Designing a minibinder against ribosomal protein bL25

A tyrosine on a helix of the target lies at the heart of this site, with aliphatic side chains nearby and a strand and a proline-containing loop to one side. The target is large ribosomal subunit protein bL25 from Enterobacterales, and the binder is a helical miniprotein of 82 residues. All structures and binding effects here are computed, and none is measured.

Target sequence: MLTIKANLRIYHKKGATRRLRKQNKCPAVIYNRGQEPSIPIILNQNDILHPEAVIQLYKNNVILLFIENQQPITVKVQELQYHPFKSKLIHIDFTRV

Starting binder: SPDDEALVREFGRILQEIIRSYQRGEPTSFRSISRLFQLADRIKEPGLKRRALGALRRVVEVIRSGEDVPRRLEAILAEVMQ

Co-folded model of the target and the binder:
């Protein structure tokens, strides 16, 4: 089971996600299936670009997210987008399971 | 087997769609690649299944690299359809 460390994303200013991409980070969002609001997060590209991690993302297996070292939550990938010309992820949308 | 042949044909069709999307400068669809894994997993003949999964690992590596993606994916497609 793939385990990924994440941080909460608290900035909503224009350009914040562009700076994250410059810092080898990937913006992501966790969508809840109920009435709870979505959770914007940050991932390290190094944690999600190594070959085994990428395969697990595409196989759509259950993934453990540790947000700010809190108790992990379980998610599946809903959508992800790779940069067409660079070895990096642009964003990931998760669904809590 | 006829079932495995249909799986390989659908695999090839989806991979060709992915190649076309890259040629148009569009982002790769997560669902298309996820479906390729699902198709490969359903192949019953073990040798063929191993070759399909091996090809998919190469597809993922090509996409992860972002380098010369359409040409490199076309090479993988040609090998799978042989």

At the start, binder Phe30, Ile33, Phe37 and Val60 surround that tyrosine, target Tyr58. Substitutions are always in the binder, and each mutant is built from and compared with the parent, the best design so far.

Q: What is the binding outcome of p.Ser1Gly + p.Pro27Ala? Ser1 has no lasting contact with the target, and Pro27, in a loop, rests on target Gln81.

A: No meaningful shift is predicted, so the parent stays. Ala27 still reaches Gln81, suggesting that this contact does not need the proline ring.

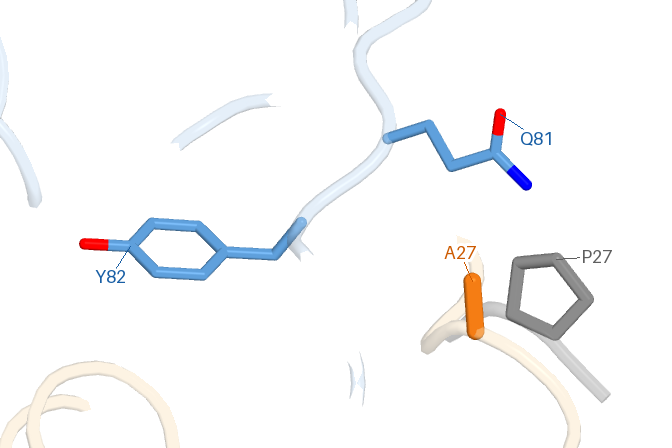
The p.Pro27Ala substitution is shown with the old side chain gray, the new one orange, and target Gln81 and Tyr82 blue. In every panel, a dashed line is a polar contact in that particular model; the discussion ignores those that don't recur across predictions.

Q: Should p.Arg64Tyr + p.Gly66Phe go into affinity maturation? Arg64, in helix 3, hydrogen-bonds to the backbone of target Leu49, lies against Leu49, Pro51 and Val54, and bonds to Ser87 through its own backbone. Loop residue Gly66 grazes target Pro84, Phe85 and Lys86.

A: No, the pair is predicted to undermine binding. The mutant has no reliably modelled position on the target. Two bulky rings may fit poorly here, but their effects cannot be separated.

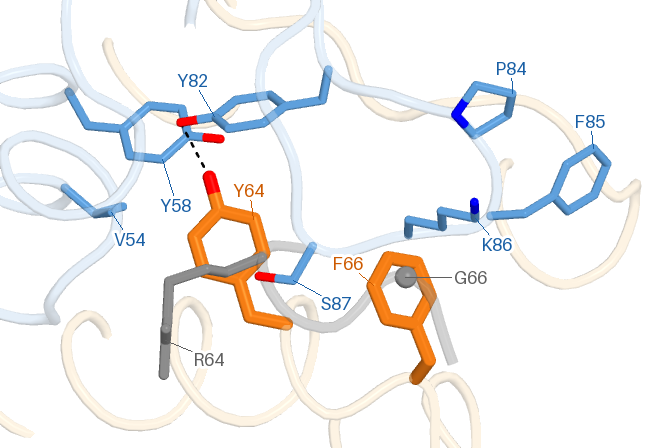
The p.Arg64Tyr + p.Gly66Phe pair appears with target Val54, Tyr58, Tyr82 and Pro84 through Ser87.

Q: Keep, cut or indifferent on p.Pro27Ala + p.Ser34Asn? Pro27 touches target Gln81, and Ser34, in helix 2, hydrogen-bonds to the backbone of target Tyr58.

A: Keep. Predicted binding improves, and both substitutions enter the parent. Ala27 only brushes Gln81, while Asn34 bonds to the backbones of target Tyr58 and Lys59. Since Ala27 made little difference earlier, the longer reach of the amide is the likelier cause.

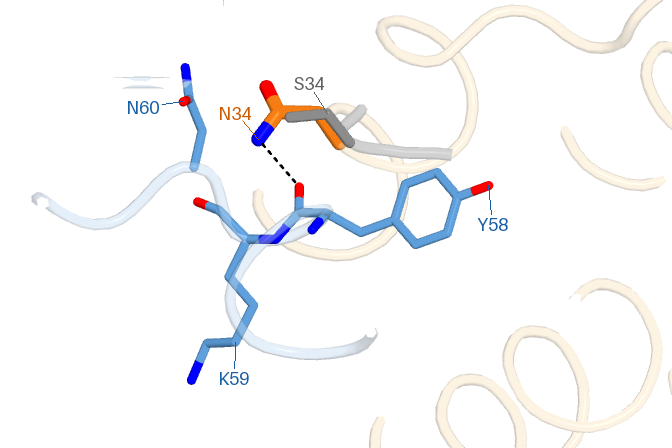
The p.Ser34Asn substitution appears with target Tyr58, Lys59 and Asn60.

Q: Is p.Arg31Lys + p.Ile63Glu expected to keep, gain or lose binding? Arg31, in helix 2, has no stable target partner, and Ile63, in helix 3, leans on target Tyr82.

A: It is expected to lose binding and is dropped. Glu63 hydrogen-bonds to target Tyr58, but the Tyr82 packing disappears, as does binder Arg64's contact with target Pro51. One hydrogen bond may not repay the cost of placing a charge among nonpolar groups.

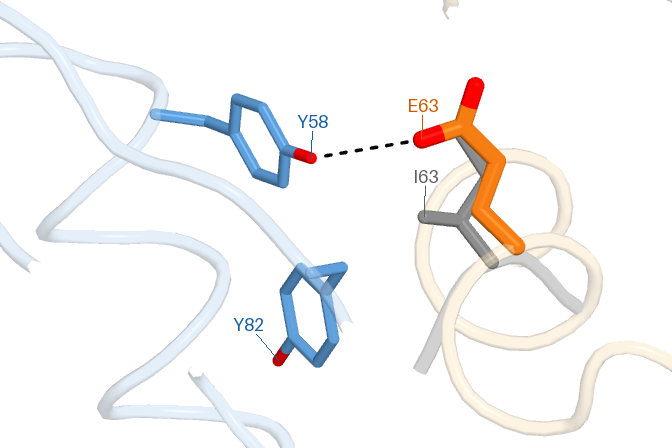
The p.Ile63Glu substitution appears with target Tyr58 and Tyr82.

Q: Does p.Asn34Val disrupt association? Asn34 bonds to the target backbone at Tyr58 and Lys59.

A: Yes, the predicted disruption is severe, and no credible bound arrangement emerges. Valine's side chain cannot form hydrogen bonds, as serine and asparagine do, so this position probably needs a polar group.

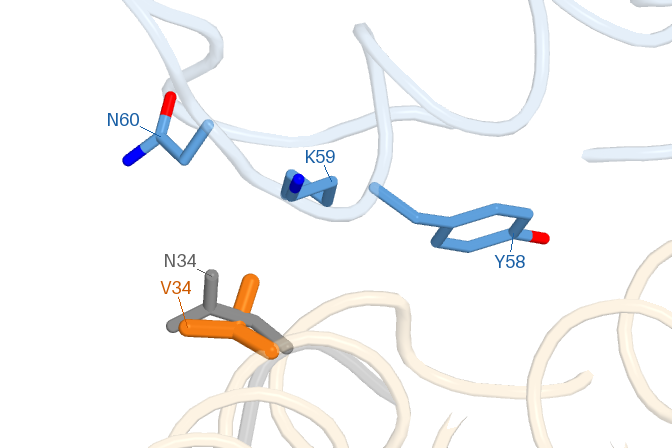
The p.Asn34Val mutant is laid onto the parent's pose beside target Tyr58, Lys59 and Asn60.

Q: What happens to binding with p.Arg31Val + p.Phe37Ile? Arg31 makes no regular target contact, while Phe37, in helix 2, covers target Ile55, Tyr58 and Lys59.

A: A reduction is predicted, and the parent stands. Ile37 retains Tyr58 and Lys59 but misses Ile55. The shorter reach may explain the loss, despite a new contact between binder Tyr22 and target Pro84, though Val31 could also contribute.

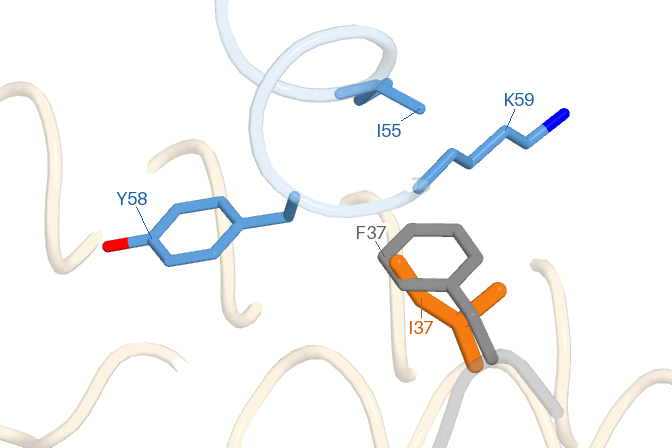
The p.Phe37Ile substitution appears with target Ile55, Tyr58 and Lys59.

Q: Should p.Ile33Val + p.Ser65Arg go forward? Ile33, in helix 2, sits against target Tyr58, and loop residue Ser65 skims target Lys86 and Ser87.

A: Yes, the pair is predicted to boost binding and joins the parent. Val33 still meets Tyr58, Arg65 remains at the fringe, and binder Tyr22, in helix 1, gains target Pro84. The binder may settle differently, but the contacts neither clearly explain the gain nor single out a substitution.

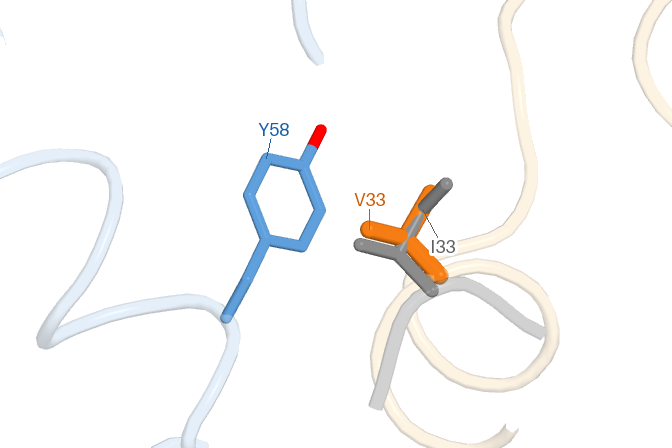
The p.Ile33Val substitution appears with target Tyr58.

Q: What is the call on p.Gly66Pro: keep, cut or indifferent? Gly66 makes only glancing contact with target Pro84, Phe85 and Lys86.

A: Keep. Computed binding improves greatly, making this the parent. Pro66 nestles against those same residues, and binder Ala27 gains target Pro84, although binder Val60 leaves target Tyr58. Proline probably supplies nonpolar surface while stiffening a loop that glycine leaves flexible.

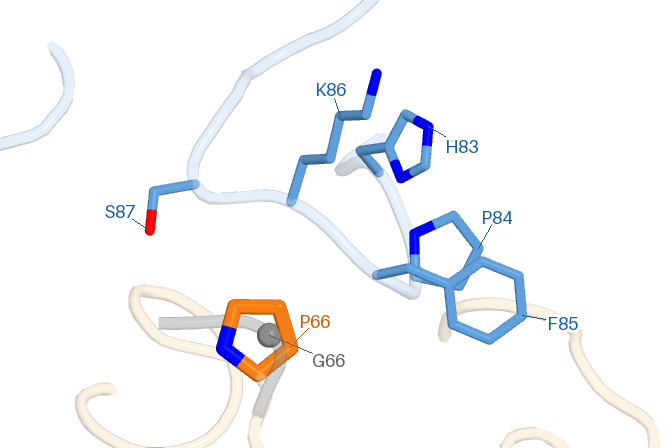
The p.Gly66Pro substitution appears with the target loop from His83 to Ser87.

Q: Would p.Arg64His keep, gain or lose binding? In this parent, Arg64 runs along target His50, Pro51 and Val54 and hydrogen-bonds to Leu49 and Ser87.

A: A large loss is expected. His64 preserves the hydrogen bonds but packs only against Leu49. This suggests that the surface covered by arginine's long side chain matters beyond its hydrogen bonding.

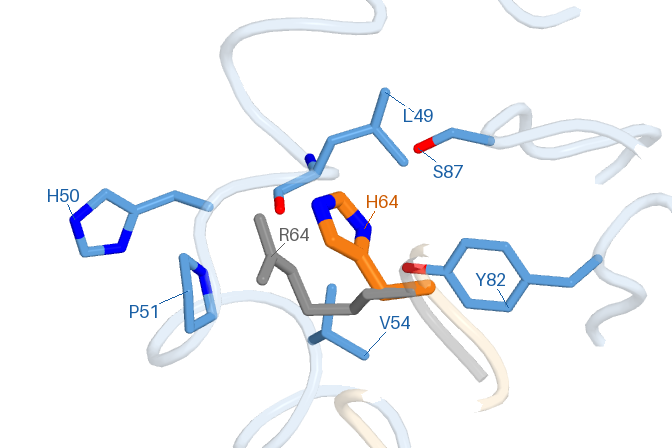
The p.Arg64His substitution appears with target Leu49, His50, Pro51, Val54, Tyr82 and Ser87.

Q: Does p.Phe30Pro disturb association? Phe30, in helix 2, fits among target Tyr58, Asn60, Val77, Glu79 and Leu80.

A: Yes, modelled binding falls sharply, and the binder cannot be placed with confidence. Proline removes the aromatic ring spanning the target's helix and strand, and may also distort the binder's own helix.

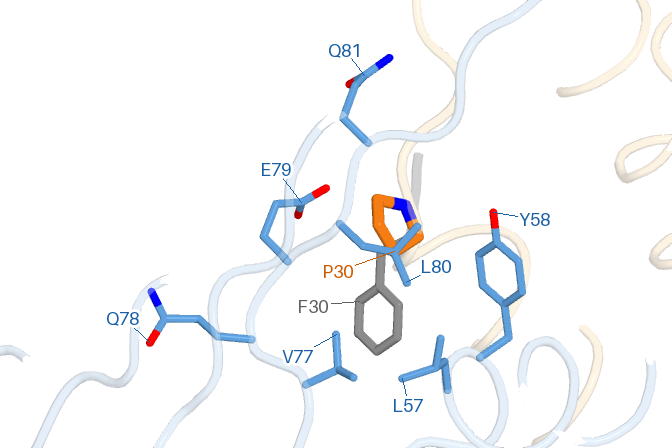
The p.Phe30Pro mutant is laid onto the parent's pose beside target Leu57, Tyr58 and Val77 through Gln81.

Q: How does binding respond to p.Phe30Tyr + p.Arg57Tyr? Phe30 occupies the patch just described, and Arg57, in helix 3, forms a salt bridge with target Glu52 and touches Ile55.

A: No meaningful shift is computed, so the parent remains. Tyr30 preserves the ring's contacts and adds hydrogen bonds to target Asn60 and the Leu57 backbone. Tyr57 keeps Ile55 but loses the salt bridge. Both changes may be neutral, or they may offset each other.

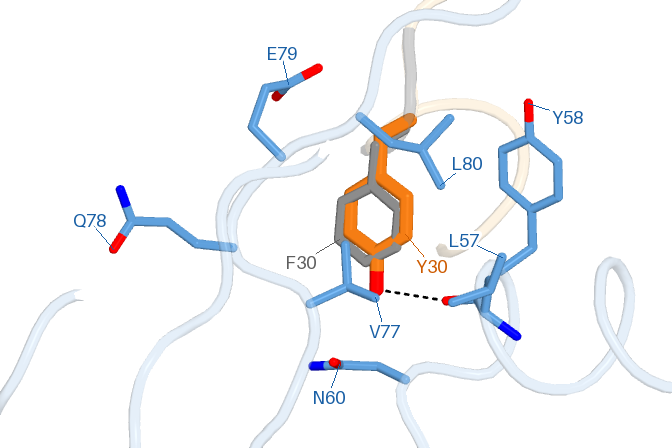
The p.Phe30Tyr substitution appears with target Leu57, Tyr58, Asn60 and Val77 through Leu80.

Q: Does p.Phe37Gly belong in affinity maturation? Phe37 lies across target Ile55, Tyr58 and Lys59.

A: No, it is predicted to weaken binding greatly. Gly37 has no lasting target contact. Binder Asp41 forms a salt bridge with target Lys59, binder Leu56 touches that lysine, and binder Ile63 reaches target Tyr58, yet these apparently cannot replace the ring. Glycine may also loosen the helix.

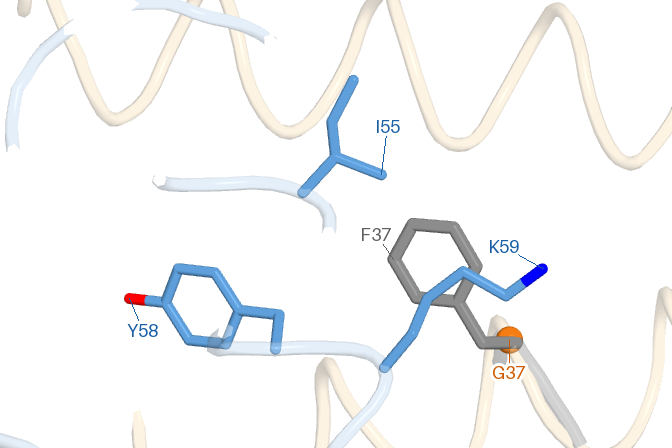
The p.Phe37Gly substitution appears with target Ile55, Tyr58 and Lys59.

Q: Keep, cut or indifferent on p.Phe37Asp + p.Pro66Asn? Phe37 covers target Ile55, Tyr58 and Lys59, and Pro66 meets target Pro84, Phe85 and Lys86.

A: Cut. Predicted binding is far worse. Asp37 forms a salt bridge with Lys59 but abandons Ile55 and Tyr58. Asn66 bonds to the target backbone at His83 and Lys86 but packs only against Phe85. Binder Tyr22 and Ala27 lose target Pro84 and binder Ile63 loses target Tyr82, while binder Val60 regains Tyr58. Taken together, the polar bonds seem a poor trade for nonpolar packing.

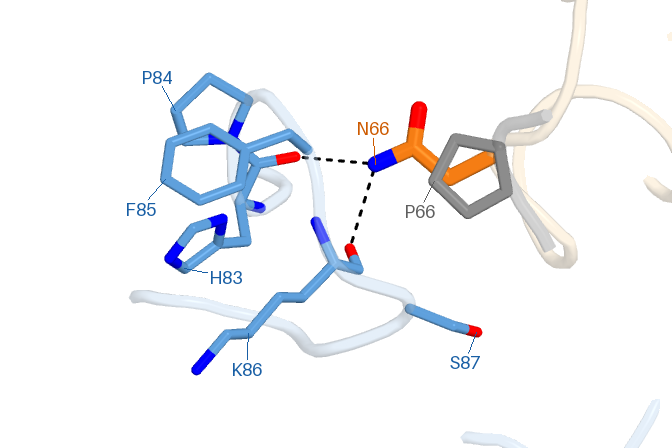
The p.Pro66Asn substitution appears with target His83 through Ser87.

Q: Is p.Glu5Arg + p.Arg57Tyr likely to keep, gain or lose binding? Glu5, in helix 1, has no stable target contact, and Arg57 pairs with target Glu52 and touches Ile55.

A: It is predicted to keep about the same binding, and the parent is unchanged. Tyr57 again holds Ile55 without the salt bridge, which suggests that this charge pair is dispensable.

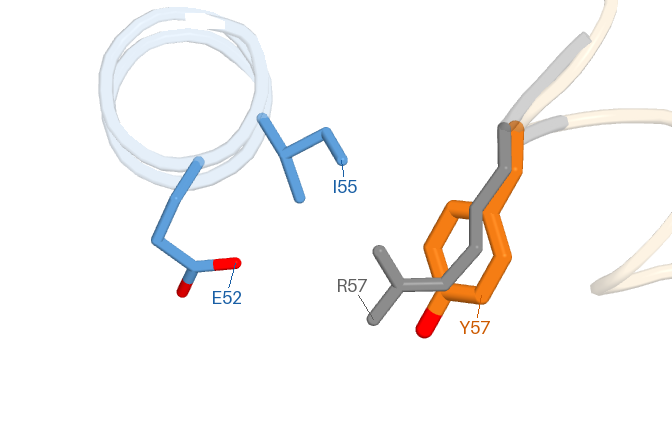
The p.Arg57Tyr substitution appears with target Glu52 and Ile55.

Q: Does p.Val33Gly + p.Phe37Arg disrupt association? Both original residues touch target Tyr58, and Phe37 also meets target Ile55 and Lys59.

A: Yes, strong disruption is predicted, with no dependable model of the complex. The pair probably strips nonpolar cover from Tyr58 and brings a positive charge near Lys59, though neither change is tested alone.

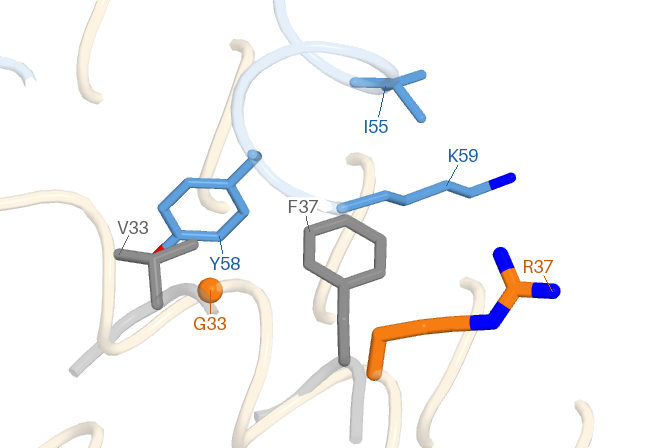
The p.Val33Gly + p.Phe37Arg pair appears with target Ile55, Tyr58 and Lys59.

Q: What is the outcome of p.Val33Lys + p.Arg57Trp? Val33 rests on target Tyr58, and Arg57 engages target Glu52 and Ile55.

A: A large reduction in binding is predicted. Lys33 still touches Tyr58, and Trp57 meets target Pro51 and Ile55 without a salt bridge. Binder Ile63 gains target Tyr58, while binder Ala27 loses target Pro84. Since position 57 tolerates tyrosine, a partly buried charge at 33 is a plausible cause, but tryptophan's bulk could also matter.

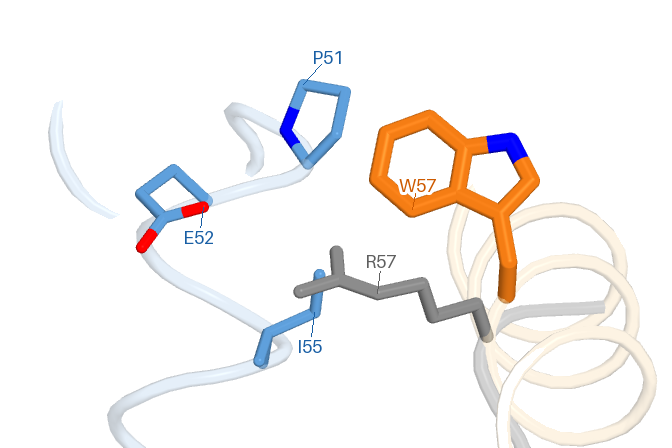
The p.Arg57Trp substitution appears with target Pro51, Glu52 and Ile55.

The best design overall carries p.Pro27Ala + p.Ile33Val + p.Ser34Asn + p.Ser65Arg + p.Gly66Pro. It is predicted to bind far better than the starting design, and its interface is modelled with confidence.

Final binder: SPDDEALVREFGRILQEIIRSYQRGEATSFRSVNRLFQLADRIKEPGLKRRALGALRRVVEVIRRPEDVPRRLEAILAEVMQ

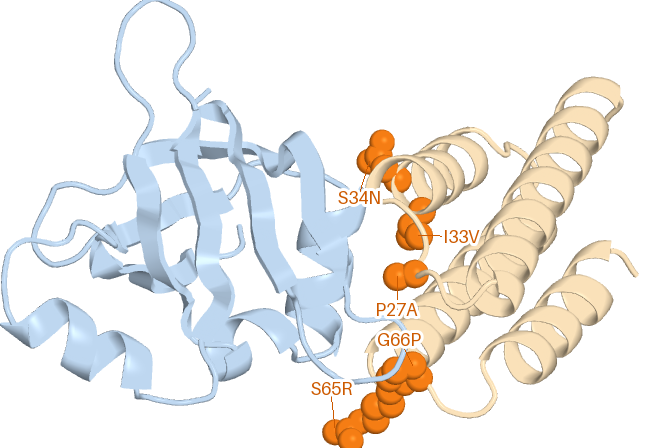
The final complex shows the target in pale blue and the binder in pale orange, with side chains that differ from the start as orange spheres.

For this target, the predictions favor a nonpolar cradle around its Tyr58: an aromatic ring at binder position 30, a compact aliphatic residue such as valine at 33, and phenylalanine at 37. Beside these, they favor asparagine at 34 to hydrogen-bond with the target backbone. In the binder's third helix, Val60 and Ile63 supply nonpolar contact and arginine at 64 supplies reach, while position 57 accepts arginine or tyrosine. Proline at 66, against the target's Pro84 to Lys86 loop, gives the clearest predicted gain from a single change.

The predictions argue against proline at binder position 30, valine at 34, histidine at 64, smaller or charged residues at 37 and, less certainly, charges at 33 or 63. In these mutants, new hydrogen bonds and salt bridges do not make up for lost nonpolar packing.